# Reading a nanobody interface, one side chain at a time

The target is 5-hydroxyisourate hydrolase, and the binder is a 112-residue nanobody, numbered sequentially along its chain. All structures and binding effects here are computed, not measured, and may be mistaken.

Target sequence: MSTLSTHVLDAVSGNPATGMRVEVQSRSQTGADPQTVGSGTTNDDGRVAELVPEGLAPGDYRIVFATGEWFAAQGVTGFYPEVAITFTVDEERHYHVPVLLSPFAFSTYRGS

Starting nanobody: EVQLVESGGGLVQAGGSLRLSCVASGINGDLYSLAWYRQPPGNERDWVATIWLDLTFYADSVKGRFTVSRDNAKNTLYLQMNSLEPEDTATYYCWDWDRGIWGQGTLVTVSS

A model of the two together, with the target as the first chain:
């Protein structure tokens, strides 16, 4: 079983994005609705260290950041109601899927 | 197993320069998101600079004087500090955003 973490940085301030809700969904091969397999809220360091406590089996997943509500709480108008990143788990390892977030741009990478 | 070790701190006269290093060991992956923080005597830990992939971000108090850089071949993060002021006196810490770990710190003292 693999593990998953994230962090979110606010590109405008250079600070961690604290208090952001994050959800992880599995993808069904049958076309059924995605199932939530884990969730968390970013801490004071902008991190969620263990998004899926039961672990991830091989497959495709979607990590969803509640960016719209976070922007609203900051009093900022942003382009993204949410940011969703689909990724593949194909090895038993730790995966890190972070976000650098601006109101009108974001970036991500596969970390470890 | 992953460890961050800072070095290069010391006593320096105001207006001087110093280069800090943070060497990462036990890494089985790349160093993508790293930061420098500092803790002045008797104060809270303050953000100094962040590197995210090839992007750099700085606190207003150090812009134009400090430069963060990374050498992936050496697993090392650097902080070049120029035009040092007594207010820069602090213990400087390396932070790995991906792994959520701190170094032990290196003391910088700037005398007038």

The starting design sits across several target strands and loops. Its CDR1 meets target Tyr109, CDR2 spans a largely nonpolar surface including Leu9 and Leu100, and CDR3 reaches His7, Arg47 and His96. Each variant is made from, and compared with, the best design so far. Replacements always name binder residues.

## Aromatic contacts with the target's His7, Leu9 and Tyr109

In CDR3, Trp97 packs against target His7, Leu9 and Pro16, and its backbone hydrogen-bonds to Arg47. What does p.Trp97Leu do?

Prediction: Affinity is essentially unchanged, and Trp97 stays. Leucine loses Pro16 but keeps the other contacts and adds a backbone bond to His7, which may compensate.

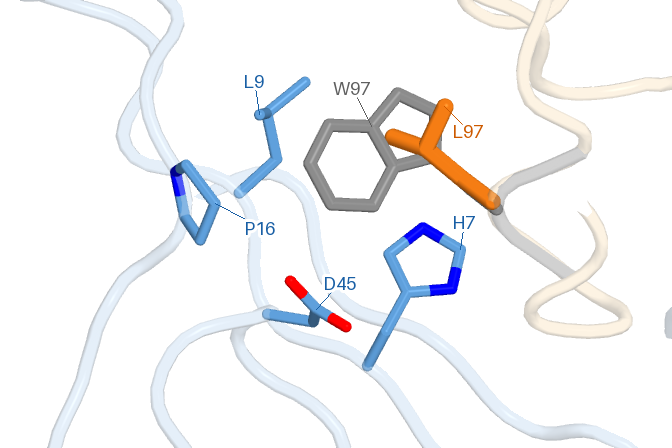
p.Trp97Leu near target His7, Leu9 and Pro16, with the old side chain gray, the new one orange and target residues blue. Here and below, any dashes link polar atoms that lie close in one sampled model; the text follows the consensus of the predictions, so the two can differ.

CDR1's Tyr32 rests on target Tyr109 and Gly111. How does the larger ring of p.Tyr32Trp fare?

Prediction: The calculation has no real preference, so tyrosine remains. Tryptophan touches only Tyr109, and its extra bulk apparently offers nothing.

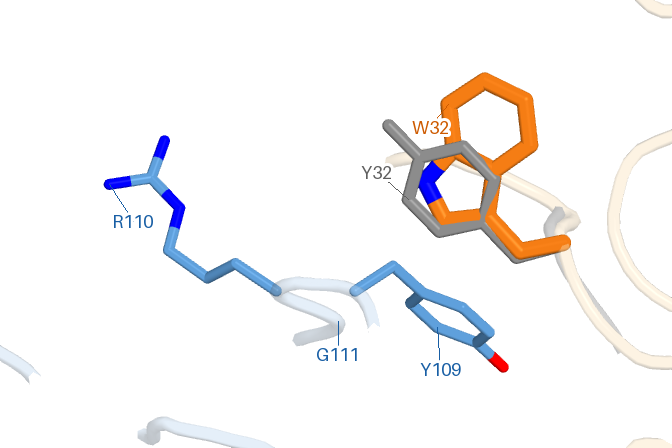
p.Tyr32Trp beside target Tyr109, Arg110 and Gly111.

Trp52 in CDR2 contacts target His7, Leu9, Pro98, Val99, Leu100 and Tyr109, and hydrogen-bonds to Ser107. What follows from p.Trp52Ile?

Prediction: A large predicted loss, with no reliable placement of the binder. Isoleucine is hydrophobic too, but probably cannot span this surface, and its side chain cannot hydrogen-bond.

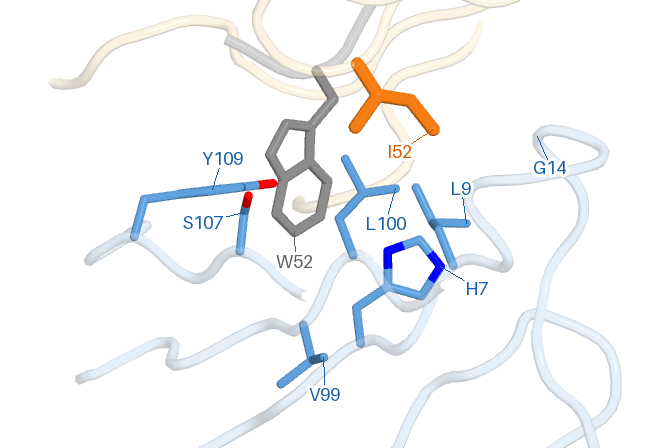
p.Trp52Ile with target His7, Leu9, Leu100, Ser107 and Tyr109.

Trp97 still lies against target His7, Leu9 and Pro16. What about p.Trp97Tyr?

Prediction: Predicted affinity increases, making this the best design so far. Tyrosine preserves the packing and the backbone bond to Arg47, while binder Ser33 gains a hydrogen bond to His7. The smaller ring may let neighboring residues settle better.

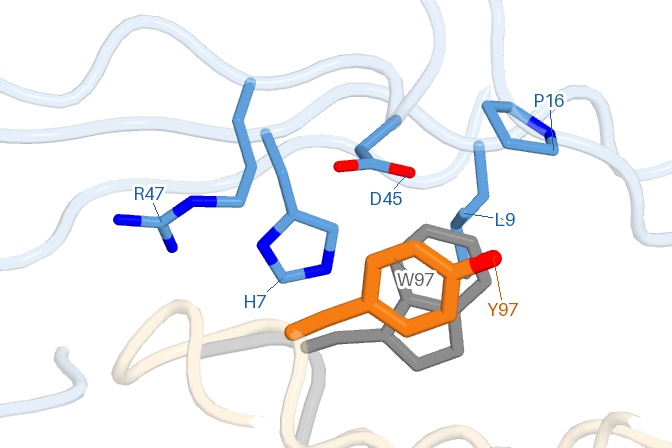
p.Trp97Tyr among target His7, Leu9, Pro16 and Arg47.

## Around the target's His7, Arg47 and C-terminus

Ser33 in CDR1 now hydrogen-bonds to target His7. How does p.Ser33Val compare?

Prediction: It is strongly disfavored by the calculation. Valine packs on Tyr109, and binder Tyr37 gains bonds to target Gly14 and Asn15, but Trp52 loses its contact with His7. Exchanging a hydroxyl for a branched, nonpolar group seems to unsettle the site.

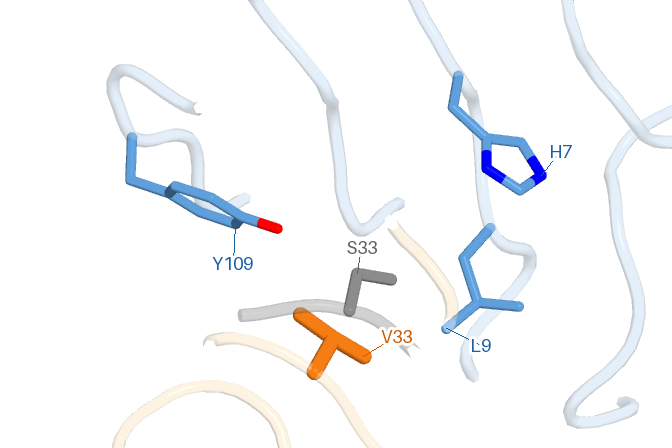
p.Ser33Val near target His7, Leu9 and Tyr109.

CDR3's Asp98 packs against and hydrogen-bonds to target His96 and Tyr109, with backbone bonds to Arg47 and His96. What happens with p.Asp98Thr?

Prediction: Predicted affinity falls sharply, and the modelled complex is uncertain. A neutral, branched threonine probably cannot reproduce the carboxylate's hydrogen bonding.

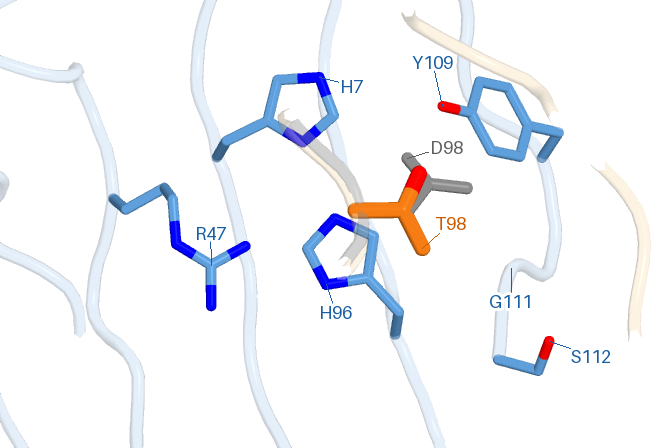
p.Asp98Thr laid onto the earlier design's pose, with target Arg47, His96 and Tyr109.

Gly100, also in CDR3, only grazes target Arg47. What is the effect of p.Gly100Lys?

Prediction: The variant underperforms badly in silico. Lysine reaches Arg47, bringing positive charges together, and binder Ser33 and Trp52 both lose His7. Repulsion is a likely cause, though glycine's flexibility may also matter.

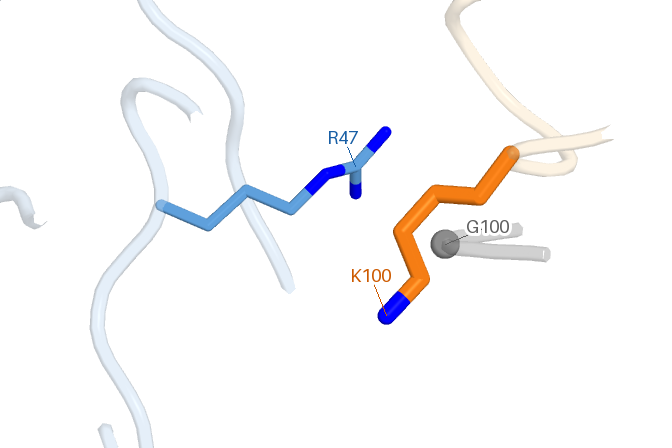
p.Gly100Lys beside target Arg47.

Gly29 in CDR1 brushes the target's terminal Ser112. Where does p.Gly29Ser leave the design?

Prediction: About level in predicted affinity, so glycine is kept. The new serine hydrogen-bonds to Ser112, but binder Asn28 loses its backbone bond to that residue, suggesting an even trade.

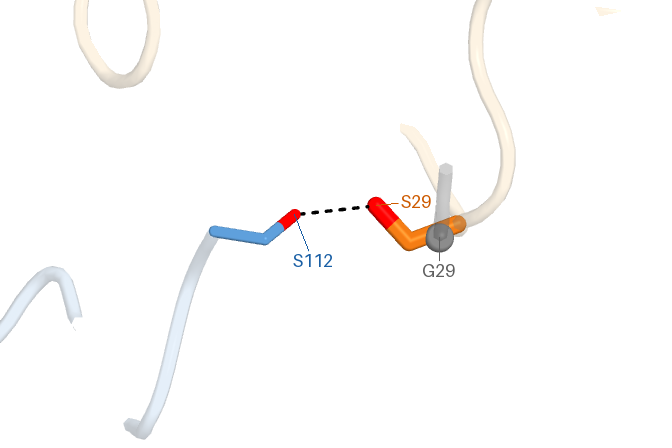
p.Gly29Ser beside target Ser112.

## The target's His7–Leu9 surface and neighboring Tyr109

Tyr97 covers target His7, Leu9 and Pro16. How does the small, polar side chain of p.Tyr97Thr perform?

Prediction: Predicted affinity is lower. Threonine hydrogen-bonds to His7 but leaves Leu9 and Pro16, and binder Ser33 loses its own His7 bond. The new bonds apparently do not repay those losses.

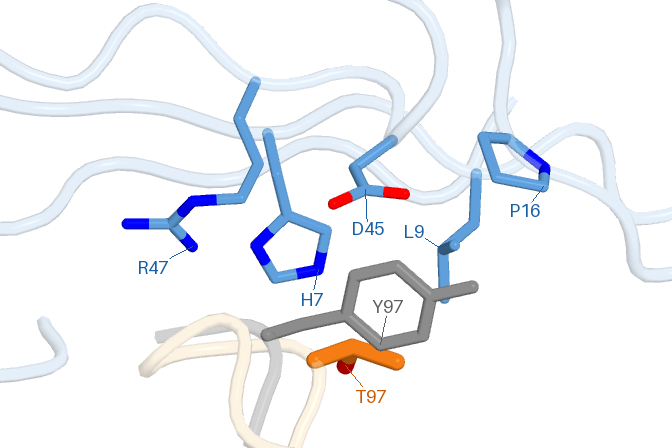
p.Tyr97Thr near target His7, Leu9 and Pro16.

Trp52 stretches across target His7, Leu9, Pro98, Val99, Leu100 and Tyr109, bonding to Ser107. What does another aromatic ring do in p.Trp52His?

Prediction: It brings a large predicted loss. Histidine retains only Leu9, Leu100 and Tyr109. Together with the isoleucine result, this suggests that the site needs tryptophan's full breadth.

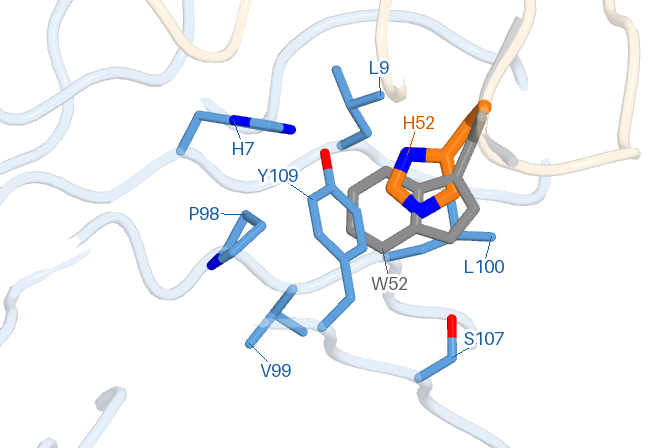
p.Trp52His with target Leu9, Leu100, Ser107 and Tyr109.

Tyr97 presents a ring to target His7, Leu9 and Pro16. How does the aliphatic p.Tyr97Ile compare?

Prediction: Predicted affinity decreases. Isoleucine holds His7 and Leu9 but misses Pro16, and binder Ser33 switches from His7 to Tyr109. Hydrophobicity alone does not seem to reproduce tyrosine's fit.

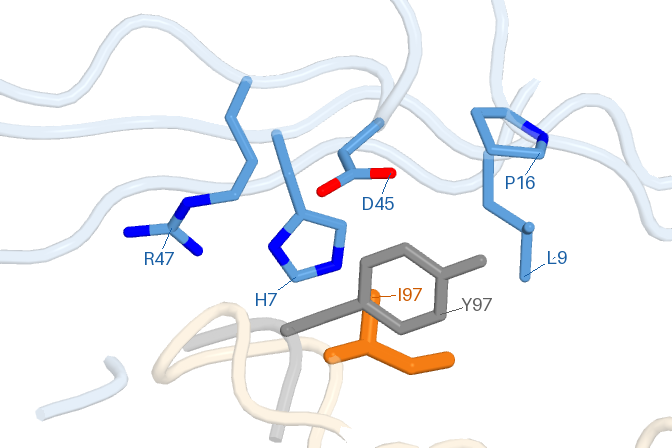
p.Tyr97Ile near target His7, Leu9 and Pro16.

Leu53 in CDR2 leans on target Tyr109. What comes of p.Leu53Phe?

Prediction: The calculation disfavors it, and leucine stays. Phenylalanine also packs on Tyr109, so the contacts do not explain the loss.

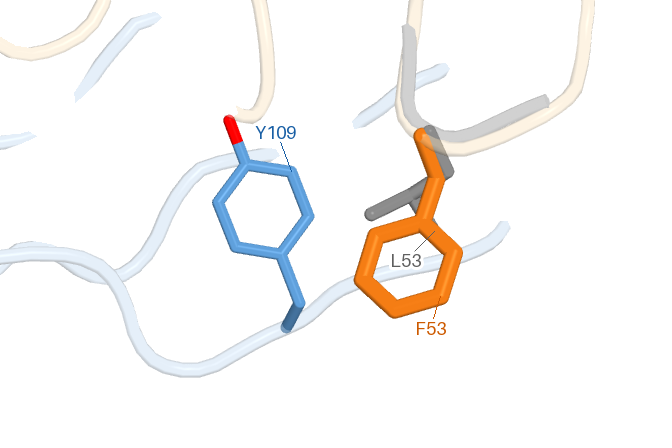
p.Leu53Phe beside target Tyr109.

Tyr32 likewise rests on target Tyr109. How does the smaller, polar p.Tyr32Asn fare?

Prediction: It outperforms in silico and becomes the best design so far, carrying Tyr97 with it. Asparagine still touches Tyr109, while framework Trp47 loses target Ser13. These contacts leave the gain unexplained, but a ring appears unnecessary here.

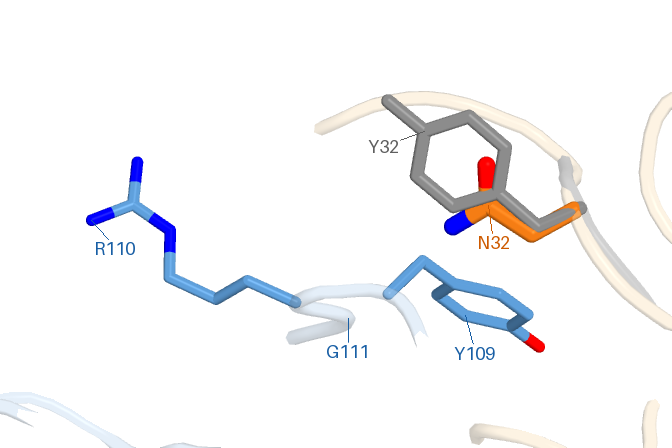
p.Tyr32Asn beside target Tyr109, Arg110 and Gly111.

Next door, Ser33 hydrogen-bonds to target His7. What happens when p.Ser33Gly removes the side chain?

Prediction: Predicted affinity is much lower. Glycine's backbone bonds to Tyr109, but the serine's His7 bond is gone, and binder Phe57 loses target Ala11 and Gly14. Since glycine and valine both lose ground, the hydroxyl probably matters.

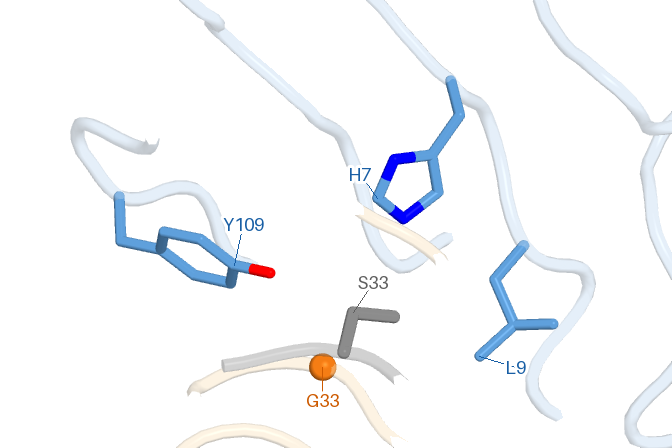
p.Ser33Gly near target His7, Leu9 and Tyr109.

In the current design, Tyr97 packs on target His7 and Leu9. What does p.Tyr97Ser change?

Prediction: The result is a steep predicted loss. Serine touches both residues and hydrogen-bonds to His7, yet binder Ser33 and Trp52 lose their His7 contacts. So small a side chain may support the surrounding interface poorly.

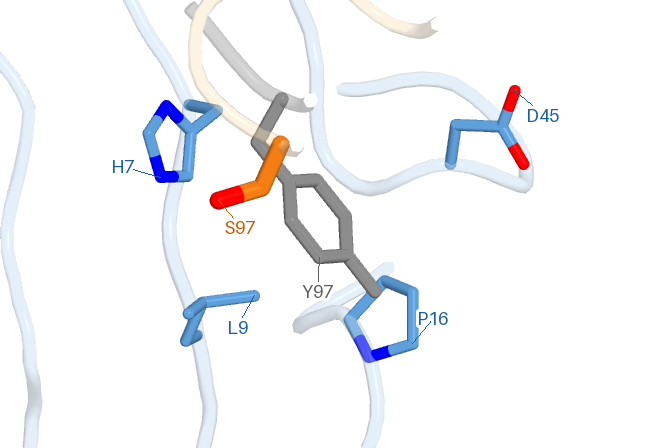
p.Tyr97Ser near target His7, Leu9 and Pro16.

Ser33 still offers its hydroxyl to target His7. How is p.Ser33Ile received?

Prediction: It is heavily disfavored by the calculation, which finds no trustworthy binding arrangement. Like valine and glycine, isoleucine lacks the hydroxyl, and its bulk may also crowd the site.

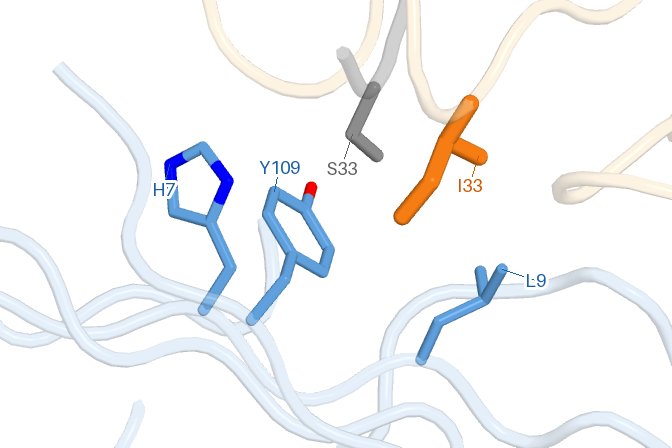
p.Ser33Ile near target His7, Leu9 and Tyr109.

## The target's Ala11 loop and His96

CDR2's Phe57 packs against target Ala11, Gly14 and Leu100. What does p.Phe57Trp do?

Prediction: A predicted gain, and tryptophan joins Asn32 and Tyr97 in the best design so far. It keeps those contacts, adds Ser13 and hydrogen-bonds to the Ala11 backbone, although binder Trp47 loses Gly14. A broader ring with an NH donor plausibly suits a loop whose backbone is accessible.

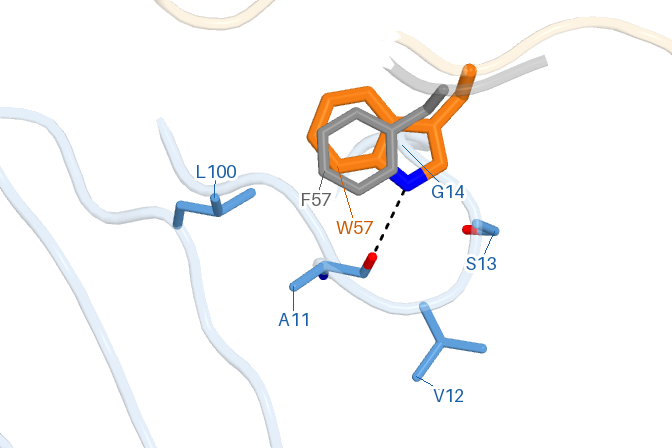
p.Phe57Trp with target Ala11, Ser13, Gly14 and Leu100.

Asp98 packs on target His96 and Tyr109 and hydrogen-bonds to Tyr109, with backbone bonds to Arg47 and His96. What is the effect of p.Asp98Tyr?

Prediction: Predicted affinity drops greatly, and the binder cannot be placed with confidence. Tyrosine, like threonine, removes the negative charge, suggesting that a compact carboxylate suits this spot near Arg47.

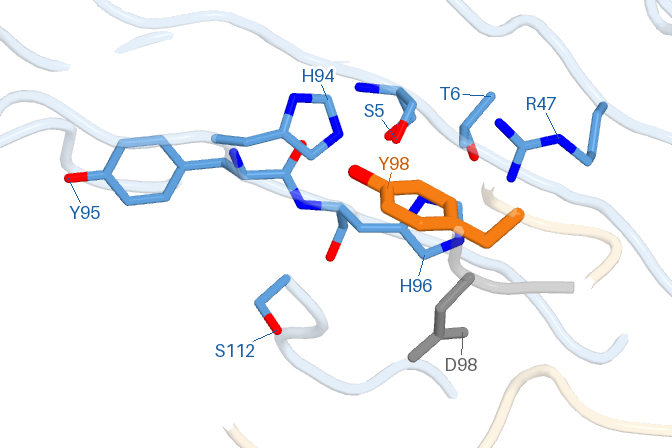
p.Asp98Tyr laid onto the earlier design's pose, with target Arg47, His96 and Ser112.

## What this target wants from a binder

The best design overall is p.Tyr32Asn/p.Phe57Trp/p.Trp97Tyr. Its predicted affinity is far higher than the starting design's, and its interface is modelled with confidence.

Final nanobody: EVQLVESGGGLVQAGGSLRLSCVASGINGDLNSLAWYRQPPGNERDWVATIWLDLTWYADSVKGRFTVSRDNAKNTLYLQMNSLEPEDTATYYCWDYDRGIWGQGTLVTVSS

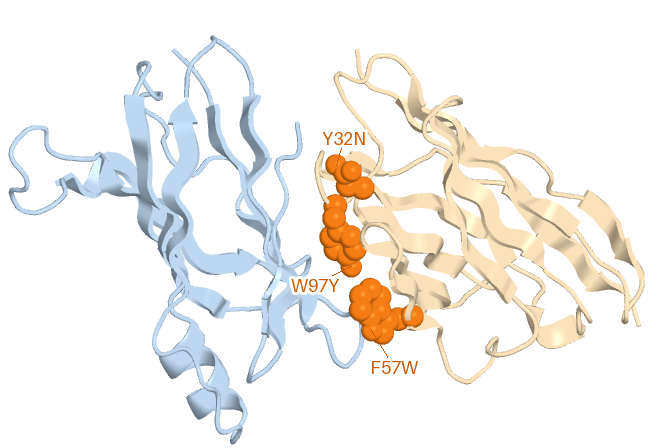
The whole final complex, with the target pale blue, the binder pale orange and side chains that differ from the start as orange spheres.

The predictions favor an interface carried by binder Trp52, Ser33 and Asp98, where every replacement tried causes a large computed loss. Position 52 calls for a broad ring over target Leu9 and Pro98 to Leu100, with a donor for Ser107. Position 33 calls for a small hydroxyl-bearing side chain near target His7, and position 98 for a short acidic one beside His96 and Tyr109.

Around these, the calculations prefer tyrosine at 97 against the target's His7 and Leu9, tryptophan at 57 along its Ala11 loop, and asparagine at 32 and leucine at 53 against its Tyr109.

They argue against shrinking position 52, removing the hydroxyl at 33 or the charge at 98, putting small or β-branched residues at 97, and placing lysine at 100 beside target Arg47. An added hydrogen bond is no guarantee of a predicted gain, particularly when neighboring contacts are lost in exchange.